The target was the tape measure chaperone.

Target sequence: MGSFKKYNTVRDFQDSTHVLKLVYPGVGDTGETLTIRSQYSKEFREAKARATRQISTLTIARKGKDLADDEVKLIEDTQFAALIAGWSFEEECTVENIIEFLDANPQVYDLINTTAAQDTLFLKKPAKK

Starting nanobody binder, numbered sequentially: QVQLVESGGGPVEAGGSLRLSCAASGRTLLLQVMAWFRQAPGKEREFLSVLFVFAGDTSIADSVKGRFTMSRDPAKITVYLQMNGLKPEDTAVYYCAAARFIDGDLEEYLRDYADWGQGTQVTVSS

The two are predicted to dock like this:
Amino acid sequence: MGSFKKYNTVRDFQDSTHVLKLVYPGVGDTGETLTIRSQYSKEFREAKARATRQISTLTIARKGKDLADDEVKLIEDTQFAALIAGWSFEEECTVENIIEFLDANPQVYDLINTTAAQDTLFLKKPAKK
Amino acid sequence: QVQLVESGGGPVEAGGSLRLSCAASGRTLLLQVMAWFRQAPGKEREFLSVLFVFAGDTSIADSVKGRFTMSRDPAKITVYLQMNGLKPEDTAVYYCAAARFIDGDLEEYLRDYADWGQGTQVTVSS
């Protein structure tokens, strides 16, 4: 009945972020926040592509030898860090600092994944006529 | 991003040996590779060797295999190039390169996108 061309969510996913309050077991609300991108954000899509190319390139350069486990983890963590656009912590929100934080706080990894996958947090209402 | 300082170059007689060093500093956590290149006057930069930082293995270009060896300091992001049996044709500026990401052909990517040191001169007299 209608054209598929009038349905377009990609800009909403690109332009929107969600501020996630960090609530820890036993502590409660930490007072800190993470600014989270959608799993469909341009930044995360590009990070996934970069991670895939890096694994392929390193494997070819090493004549088919498997990457080291901690190397794979670092590539995956670097890809994952692209979901974080900012935070309230006093440290600069860099890939290096994000990885250090997540290594120390493994439960936050799943929280970020769950948040980035909730499309309703990023989709905007249709514009008024 | 990553800063690289080469050292250990200088004059040497044919048949002699030198050990070059390259110390990396700055944002080194994410380094994937470190490499040695050289450039003789009027020539393009020639790939010599690469260290895969996480795996620890190295690869040496065929032109210098058996004479040159790449290694690293296990405690720091410092790599070495041991050069034995030096010949006058080894005279060049030797460059350290590093990359936090590689894509496509390793040597081409490094030439175009690596962080580079300023180089150290090696001069081999006959």
């Amino acid at each position: 009945m209608g054209s598929f061309k009038k349905y377009n969510t990609v800009r909403d996913f690109q332009d929107s972020t969600h501020v996630l309050k960090l609530v820890y077991p036993g502590v409660g609300d930490t007072g800190e926040t993470l600014t989270i991108r959608s799993q469909y954000s341009k930044e995360f899509r590009e990070a996934k592509a970069r991670a895939t190319r890096q694994i392929s390139t390193l494997t070819i350069a090493r004549k088919g030898k498997d990457l080291a486990d901690d190397e794979v983890k670092l590539i995956e963590d670097t890809q994952f860090a692209a979901l974080i656009a900012g935070w309230s912590f006093e440290e600069e929100c860099t890939v290096e600092n994000i990885i250090e934080f997540l290594d120390a706080n493994p439960q936050v990894y799943d929280l970020i994944n769950t948040t980035a996958a909730q499309d309703t947090l990023f989709l905007k209402k249709p514009a008024k006529k | 991003q990553v800063q690289l300082v080469e050292s250990g170059g200088g004059p040497v007689e044919a048949g002699g040996s030198l050990r070059l060093s390259c110390a990396a500093s700055g944002r080194t956590l994410l380094l994937q590779v470190m490499a040695w290149f050289r450039q003789a006057p009027g020539k393009e930069r020639e790939f010599l060797s690469v260290l895969f930082v996480f795996a620890g293995d190295t690869s040496i270009a065929d032109s210098v295999k058996g004479r040159f060896t790449m290694s690293r300091d296990p405690a720091k992001i410092t790599v070495y190039l041991q050069m034995n049996g030096l010949k006058p044709e080894d005279t060049a500026v030797y460059y350290c390169a590093a990359a936090r990401f590689i894509d496509g052909d390793l040597e081409e990517y490094l030439r175009d996108y690596a962080d580079w040191g300023q180089g150290t001169q090696v001069t081999v007299s006959s």

All structures and binding effects here were computed, and experiments might show otherwise.

## Mutant 1: Leu29

The first change put arginine in place of the binder's Leu29, a CDR1 residue resting against target Glu96. In the model, this mutant bound about as well as the starting design, which remained the incumbent. Arg29 formed a salt bridge with target Asp103, a gain perhaps offset as packing elsewhere was rearranged.

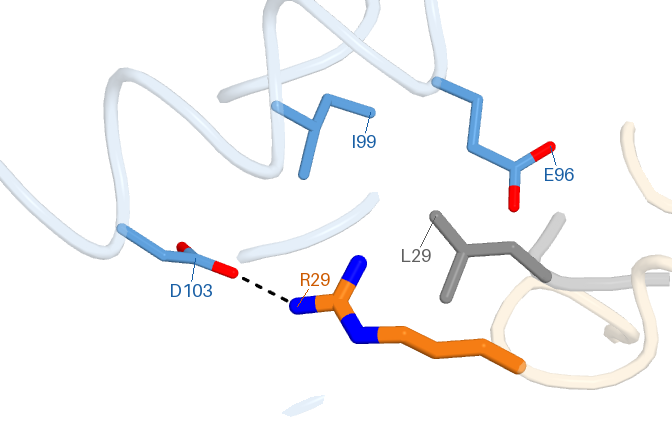
Arginine (orange) in place of Leu29 (gray), with target Glu96, Ile99 and Asp103 (blue). Dashes in these pictures mark polar contacts in a single prediction; some don't hold up in repeat predictions, and the text doesn't count them.

## Mutant 2: Asp57 and Ile102

Asparagine replaced Asp57, which formed salt bridges from CDR2 to target Arg62 and Lys65, and serine replaced Ile102, which lay in CDR3 against target Thr57 and Leu58. Once both changes were made, the predicted grip was far looser than the incumbent's. No reliable pose emerged, and lost charge or lost hydrophobic bulk could have been responsible.

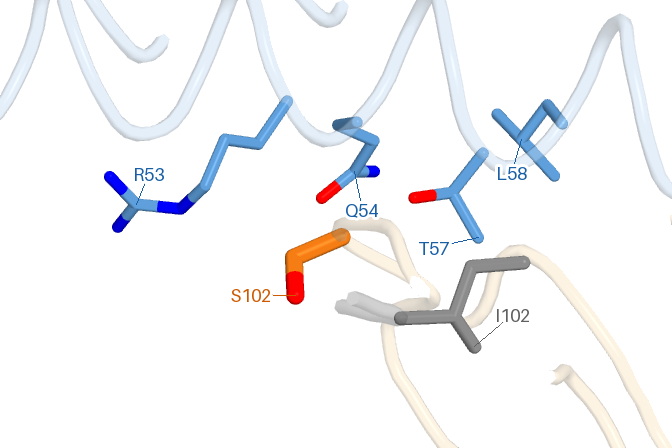
Serine in place of Ile102, overlaid on the incumbent's pose near target Thr57 and Leu58.

## Mutant 3: Phe54 and Asp57

This mutant had histidine in place of CDR2's Phe54, which touched target Asp70, Glu71 and Leu74, and tryptophan in place of the salt-bridging Asp57. Its modelled binding was judged far worse. It could not be placed with confidence, possibly because one ring was too polar and the other lacked aspartate's charge.

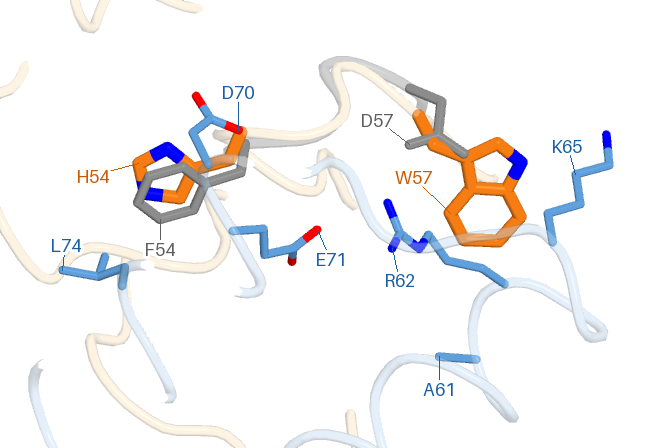
Histidine and tryptophan in place of Phe54 and Asp57, near target Arg62, Lys65 and Leu74.

## Mutant 4: Asp57 and Phe101

Asparagine replaced both Asp57, the partner of target Arg62 and Lys65, and CDR3's Phe101, which leaned on target Gln54. Introducing the pair gave much looser predicted binding. The pose was uncertain. Suspicion fell on the missing negative charge, although Asp57 had not been changed alone.

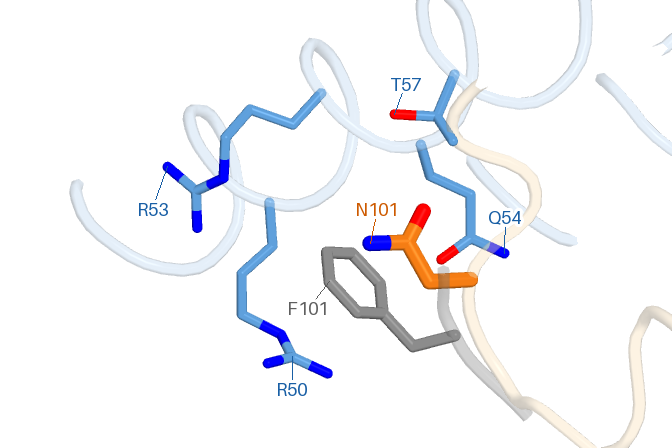
Asparagine in place of Phe101, overlaid on the incumbent's pose near target Gln54.

## Mutant 5: Ala55

Tryptophan went in place of Ala55, a CDR2 residue touching target Arg62. Predicted affinity declined steeply from the incumbent's. No dependable complex was obtained, which suggested that a large indole did not fit where a methyl group had sat.

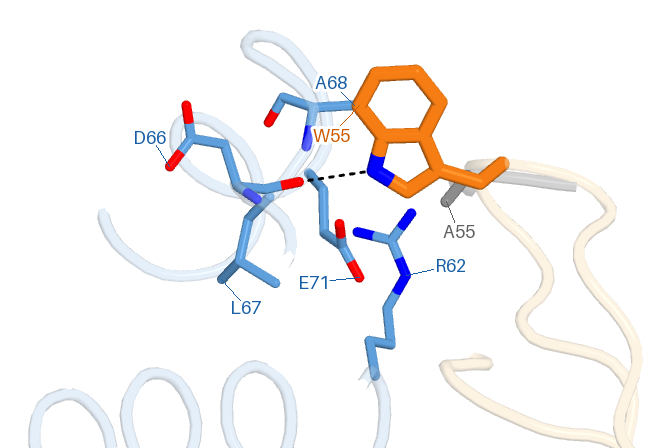
Tryptophan in place of Ala55, near target Arg62, Ala68 and Glu71.

## Mutant 6: Phe54 and Ala55

Leucine replaced Phe54, beside target Asp70, Glu71 and Leu74, and lysine replaced Ala55, beside target Arg62. With these changes, binding was expected to be far poorer. The model settled on no clear pose. Leucine may have lacked the ring's broad face, or lysine may have crowded and repelled the arginine.

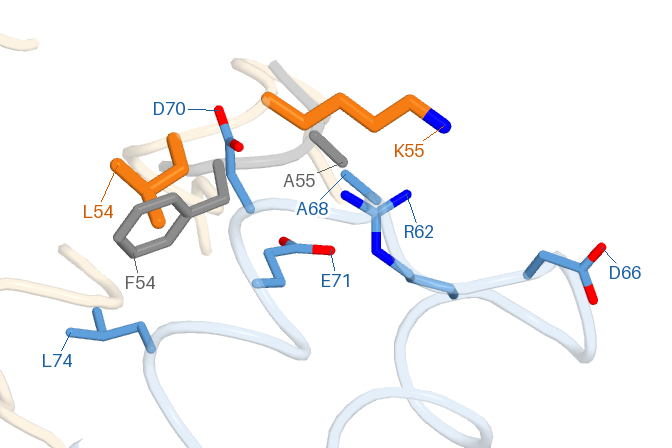
Leucine and lysine in place of Phe54 and Ala55, near target Arg62, Glu71 and Leu74.

## Mutant 7: Arg27 and Phe101

Serine replaced CDR1's Arg27, which only grazed target Glu92, Thr94 and Glu96, and leucine replaced Phe101, next to target Gln54. With both in place, the binder was predicted to match the incumbent roughly. In a shifted pose, Leu101 met target Gln54, Leu74 and Ile75 and made a backbone hydrogen bond to that glutamine. Packing lost at binder Ala55, Ile102 and Asp103 may have cancelled the gains.

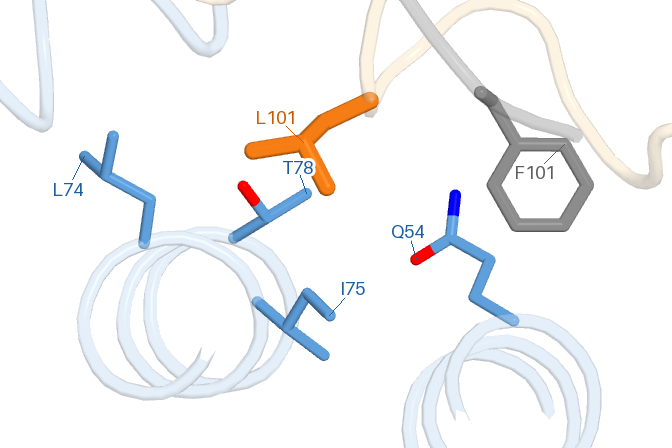
Leucine in place of Phe101 near target Gln54, Leu74 and Ile75, with the incumbent overlaid on the new pose.

## Mutant 8: Phe54 and Ile102

Threonine replaced Phe54, which covered target Asp70, Glu71 and Leu74, and serine replaced Ile102, which covered target Thr57 and Leu58. Once so altered, the binder gripped far more loosely in the model. Its placement was unresolved, but both small polar replacements plausibly offered too little hydrophobic surface.

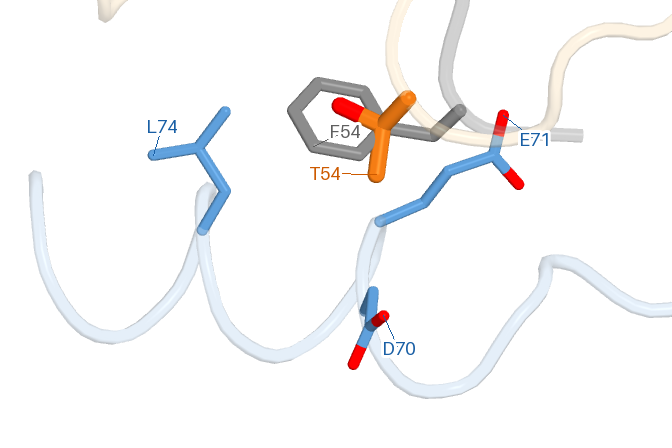
Threonine in place of Phe54, near target Asp70, Glu71 and Leu74.

## Mutant 9: Asp57 and Phe101

Leucine went in place of Asp57, paired with target Arg62 and Lys65, and aspartate in place of Phe101, beside target Gln54. Computed binding was judged about equivalent, and the incumbent stayed. The binder sat differently, with Leu57 against target Glu71, Leu74 and Ile75 and Asp101 just brushing target Arg53. The tie therefore did not show that Asp57 was dispensable in the original pose.

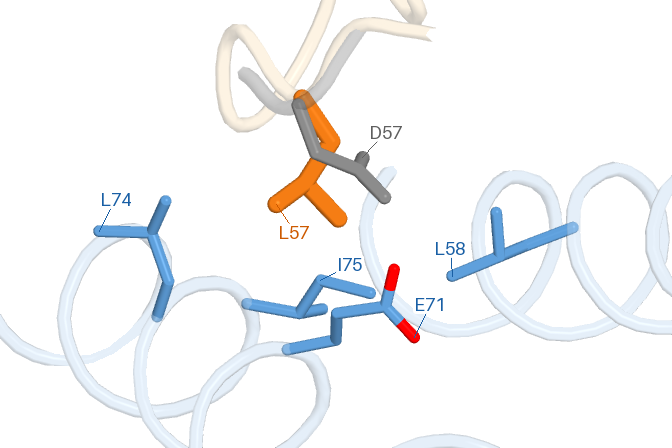
Leucine in place of Asp57 near target Glu71, Leu74 and Ile75, with the incumbent overlaid on the new pose.

## Mutant 10: Phe101

Leucine in place of Phe101, the neighbour of target Gln54, was next tried alone. Introducing it left predicted binding steady. Leu101 made the same contacts as in mutant 7, with the same losses elsewhere, implying that the Arg27 change had mattered little there.

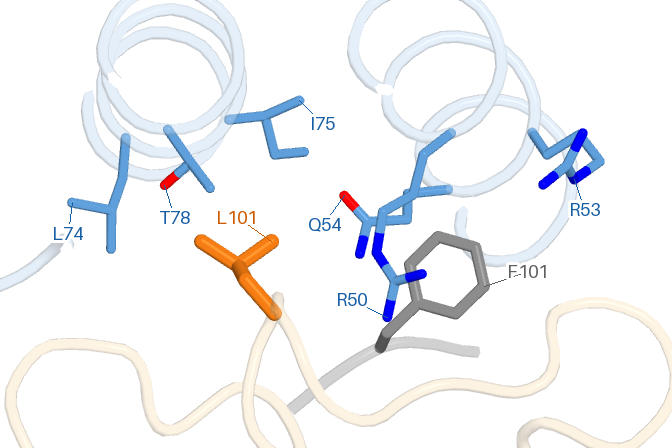
Leucine in place of Phe101, near target Gln54, Leu74 and Ile75.

## Mutant 11: Phe52

Alanine replaced CDR2's Phe52, which lay across the target's helical Leu58, Ala61 and Arg62. Predicted affinity fell far below the incumbent's. No trustworthy pose remained, and this single change suggested that the ring anchored the binder on the helix.

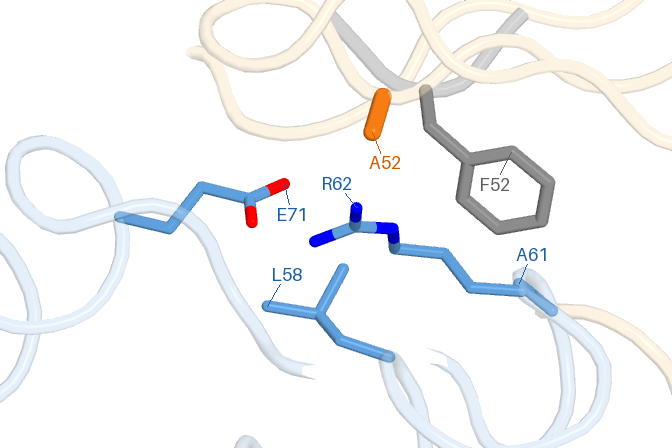
Alanine in place of Phe52, near target Leu58, Ala61 and Arg62.

## Mutant 12: Leu30

Phenylalanine went in place of CDR1's Leu30, which contacted target Leu74, Val95 and Glu96. With this change, binding was expected to be better, and the mutant became the incumbent. Phe30 touched target Leu74, Glu96 and Ile99, probably covering this largely hydrophobic patch more fully. Binder Arg27 gained a hydrogen bond to target Asn97, while binder Leu29 left target Glu96.

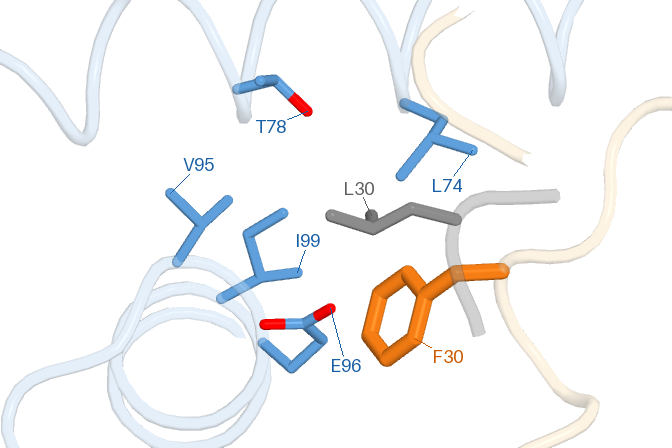
Phenylalanine in place of Leu30, near target Leu74, Glu96 and Ile99.

## Mutant 13: Phe54 and Phe101

Methionine replaced Phe54, still on target Asp70, Glu71 and Leu74, and tyrosine replaced Phe101, now on target Thr78 and Glu96. With these in place, predicted binding was far worse than the incumbent's. Met54 kept the same partners, Tyr101 moved to target Gln54, and binder Gln32 lost its hydrogen bond to target Glu71. Either the flexible methionine or the displaced ring may have been costly.

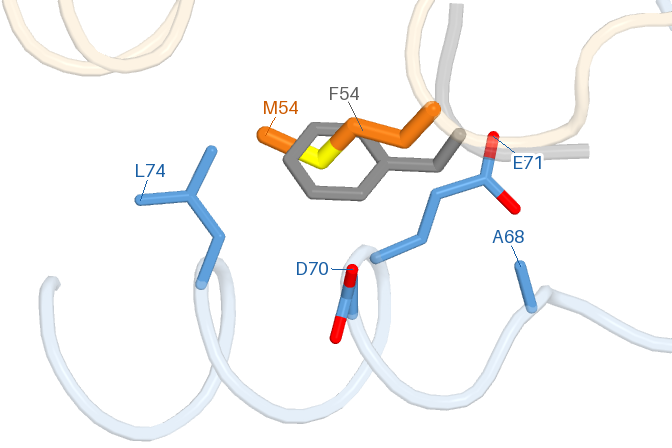
Methionine in place of Phe54, near target Asp70, Glu71 and Leu74.

## Mutant 14: Leu29 and Ile102

Arginine replaced Leu29, now without a steady partner, and valine replaced Ile102, now only skimming target Gln54, Thr57 and Leu58. Once both changes were made, the modelled grip tightened, and both were carried forward. Arg29 paired with target Asp103, and Val102 settled against target Thr57. Arginine alone had been neutral in mutant 1, so the gain may have depended on valine or on the Phe30 background.

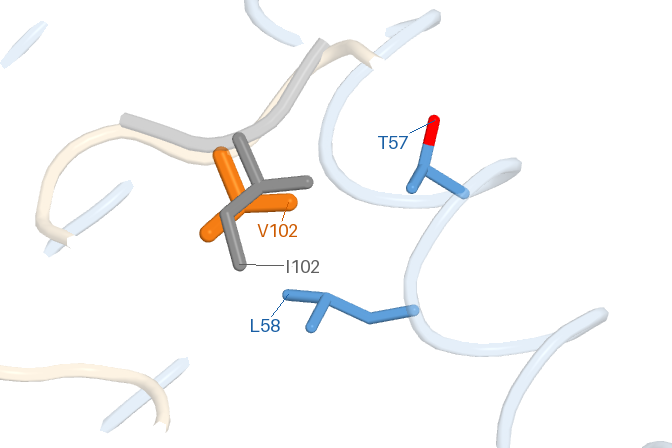
Valine in place of Ile102, near target Thr57 and Leu58.

## Mutant 15: Asp57 and Asp103

Serine replaced both binder Asp57, bridged to target Arg62 and Lys65, and binder Asp103 in CDR3, bridged to target Arg53 and touching target Gln54. Predicted binding was judged far worse. Ser57 held no lasting contact, Ser103 scarcely reached target Thr57, and binder Phe101 lost packing. Short, neutral side chains apparently could not engage this basic stretch.

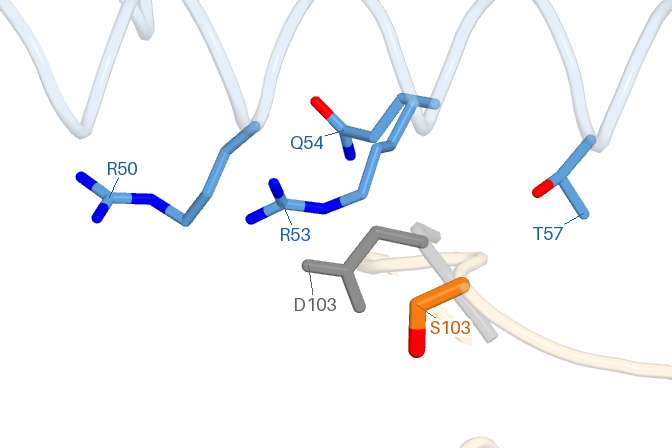
Serine in place of binder Asp103, near target Arg50, Arg53 and Thr57.

## Mutant 16: Ala114

Serine went in place of Ala114, a CDR3 residue with no stable target contact. Introducing it left computed binding about level, and it was not kept. Ser114 also found no partner, which probably explained the tolerance.

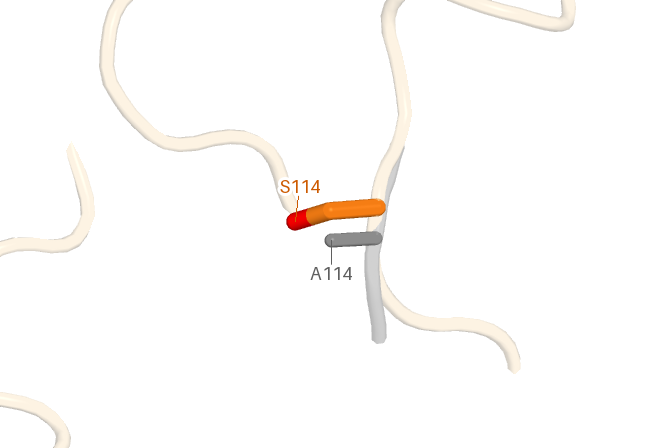
Serine in place of Ala114, with no target residue close enough to draw.

## Mutant 17: Phe52 and Phe54

Glutamate replaced Phe52, on target Leu58, Ala61 and Arg62, and lysine replaced Phe54, on target Asp70, Glu71 and Leu74. Predicted affinity dropped sharply. No convincing pose was found. Although each new charge had an opposite nearby, charge pairing seemingly could not substitute for aromatic packing.

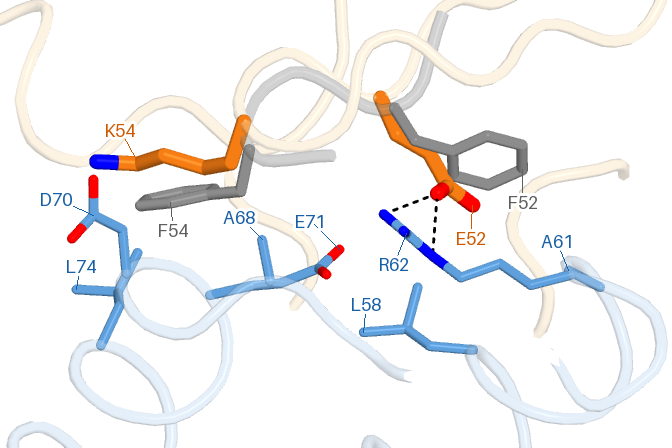
Glutamate and lysine in place of Phe52 and Phe54, near target Leu58, Arg62, Glu71 and Leu74.

## Mutant 18: Leu31 and Tyr113

Isoleucine replaced CDR1's Leu31 and lysine replaced CDR3's Tyr113, neither of which steadily touched the target. With these changes, binding was expected to be better, and the mutant became the incumbent. Neither new residue made a steady contact, so direct interactions did not explain the gain. The loops may have adjusted, since binder Gln32 now met target Leu74 and binder Phe101 made a backbone hydrogen bond to target Arg50.

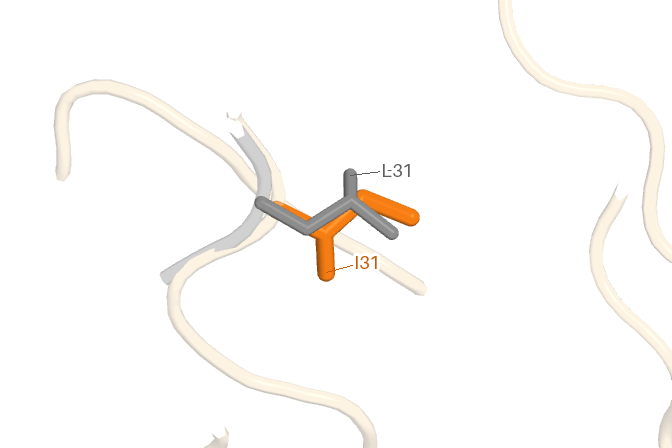
Isoleucine in place of Leu31, with no target residue close enough to draw.

## What the predictions favored

Mutant 18 was the best design overall, predicted to bind far better than the start. It carried Arg29, Phe30, Ile31, Val102 and Lys113.

Final sequence: QVQLVESGGGPVEAGGSLRLSCAASGRTRFIQVMAWFRQAPGKEREFLSVLFVFAGDTSIADSVKGRFTMSRDPAKITVYLQMNGLKPEDTAVYYCAAARFVDGDLEEYLRDKADWGQGTQVTVSS

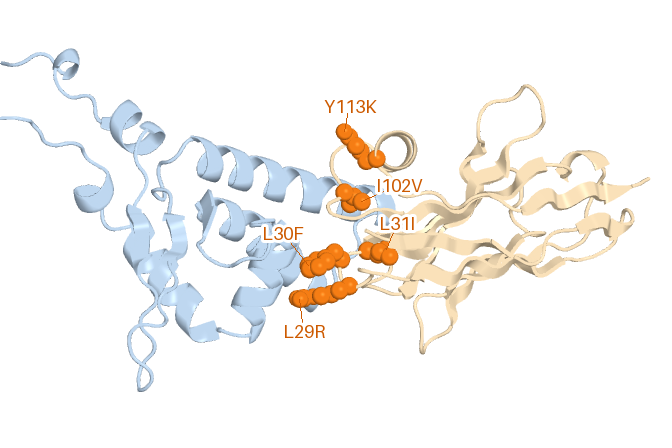
The final complex, with the target pale blue, the binder pale orange and the changed side chains as orange spheres.

The predictions favored a hydrophobic centre built from phenylalanines: binder Phe52 on target Leu58, Ala61 and Arg62, binder Phe54 on target Asp70, Glu71 and Leu74, and binder Phe30 on target Leu74, Glu96 and Ile99. Alongside them, a small residue suited binder position 55, and nonpolar residues suited 101 and 102.

Around that centre, the favored design matched charges. Binder Asp57 faced target Arg62 and Lys65, and binder Asp103 faced target Arg50 and Arg53. Binder Arg27, Arg29 and Arg100 met target Glu100, Asp103 and Glu96, respectively.

Single changes argued most clearly against stripping the ring from binder Phe52 or adding great bulk at Ala55. Paired changes also argued against replacing binder Phe54, putting serine at 102, or neutralizing the two aspartates within this pose.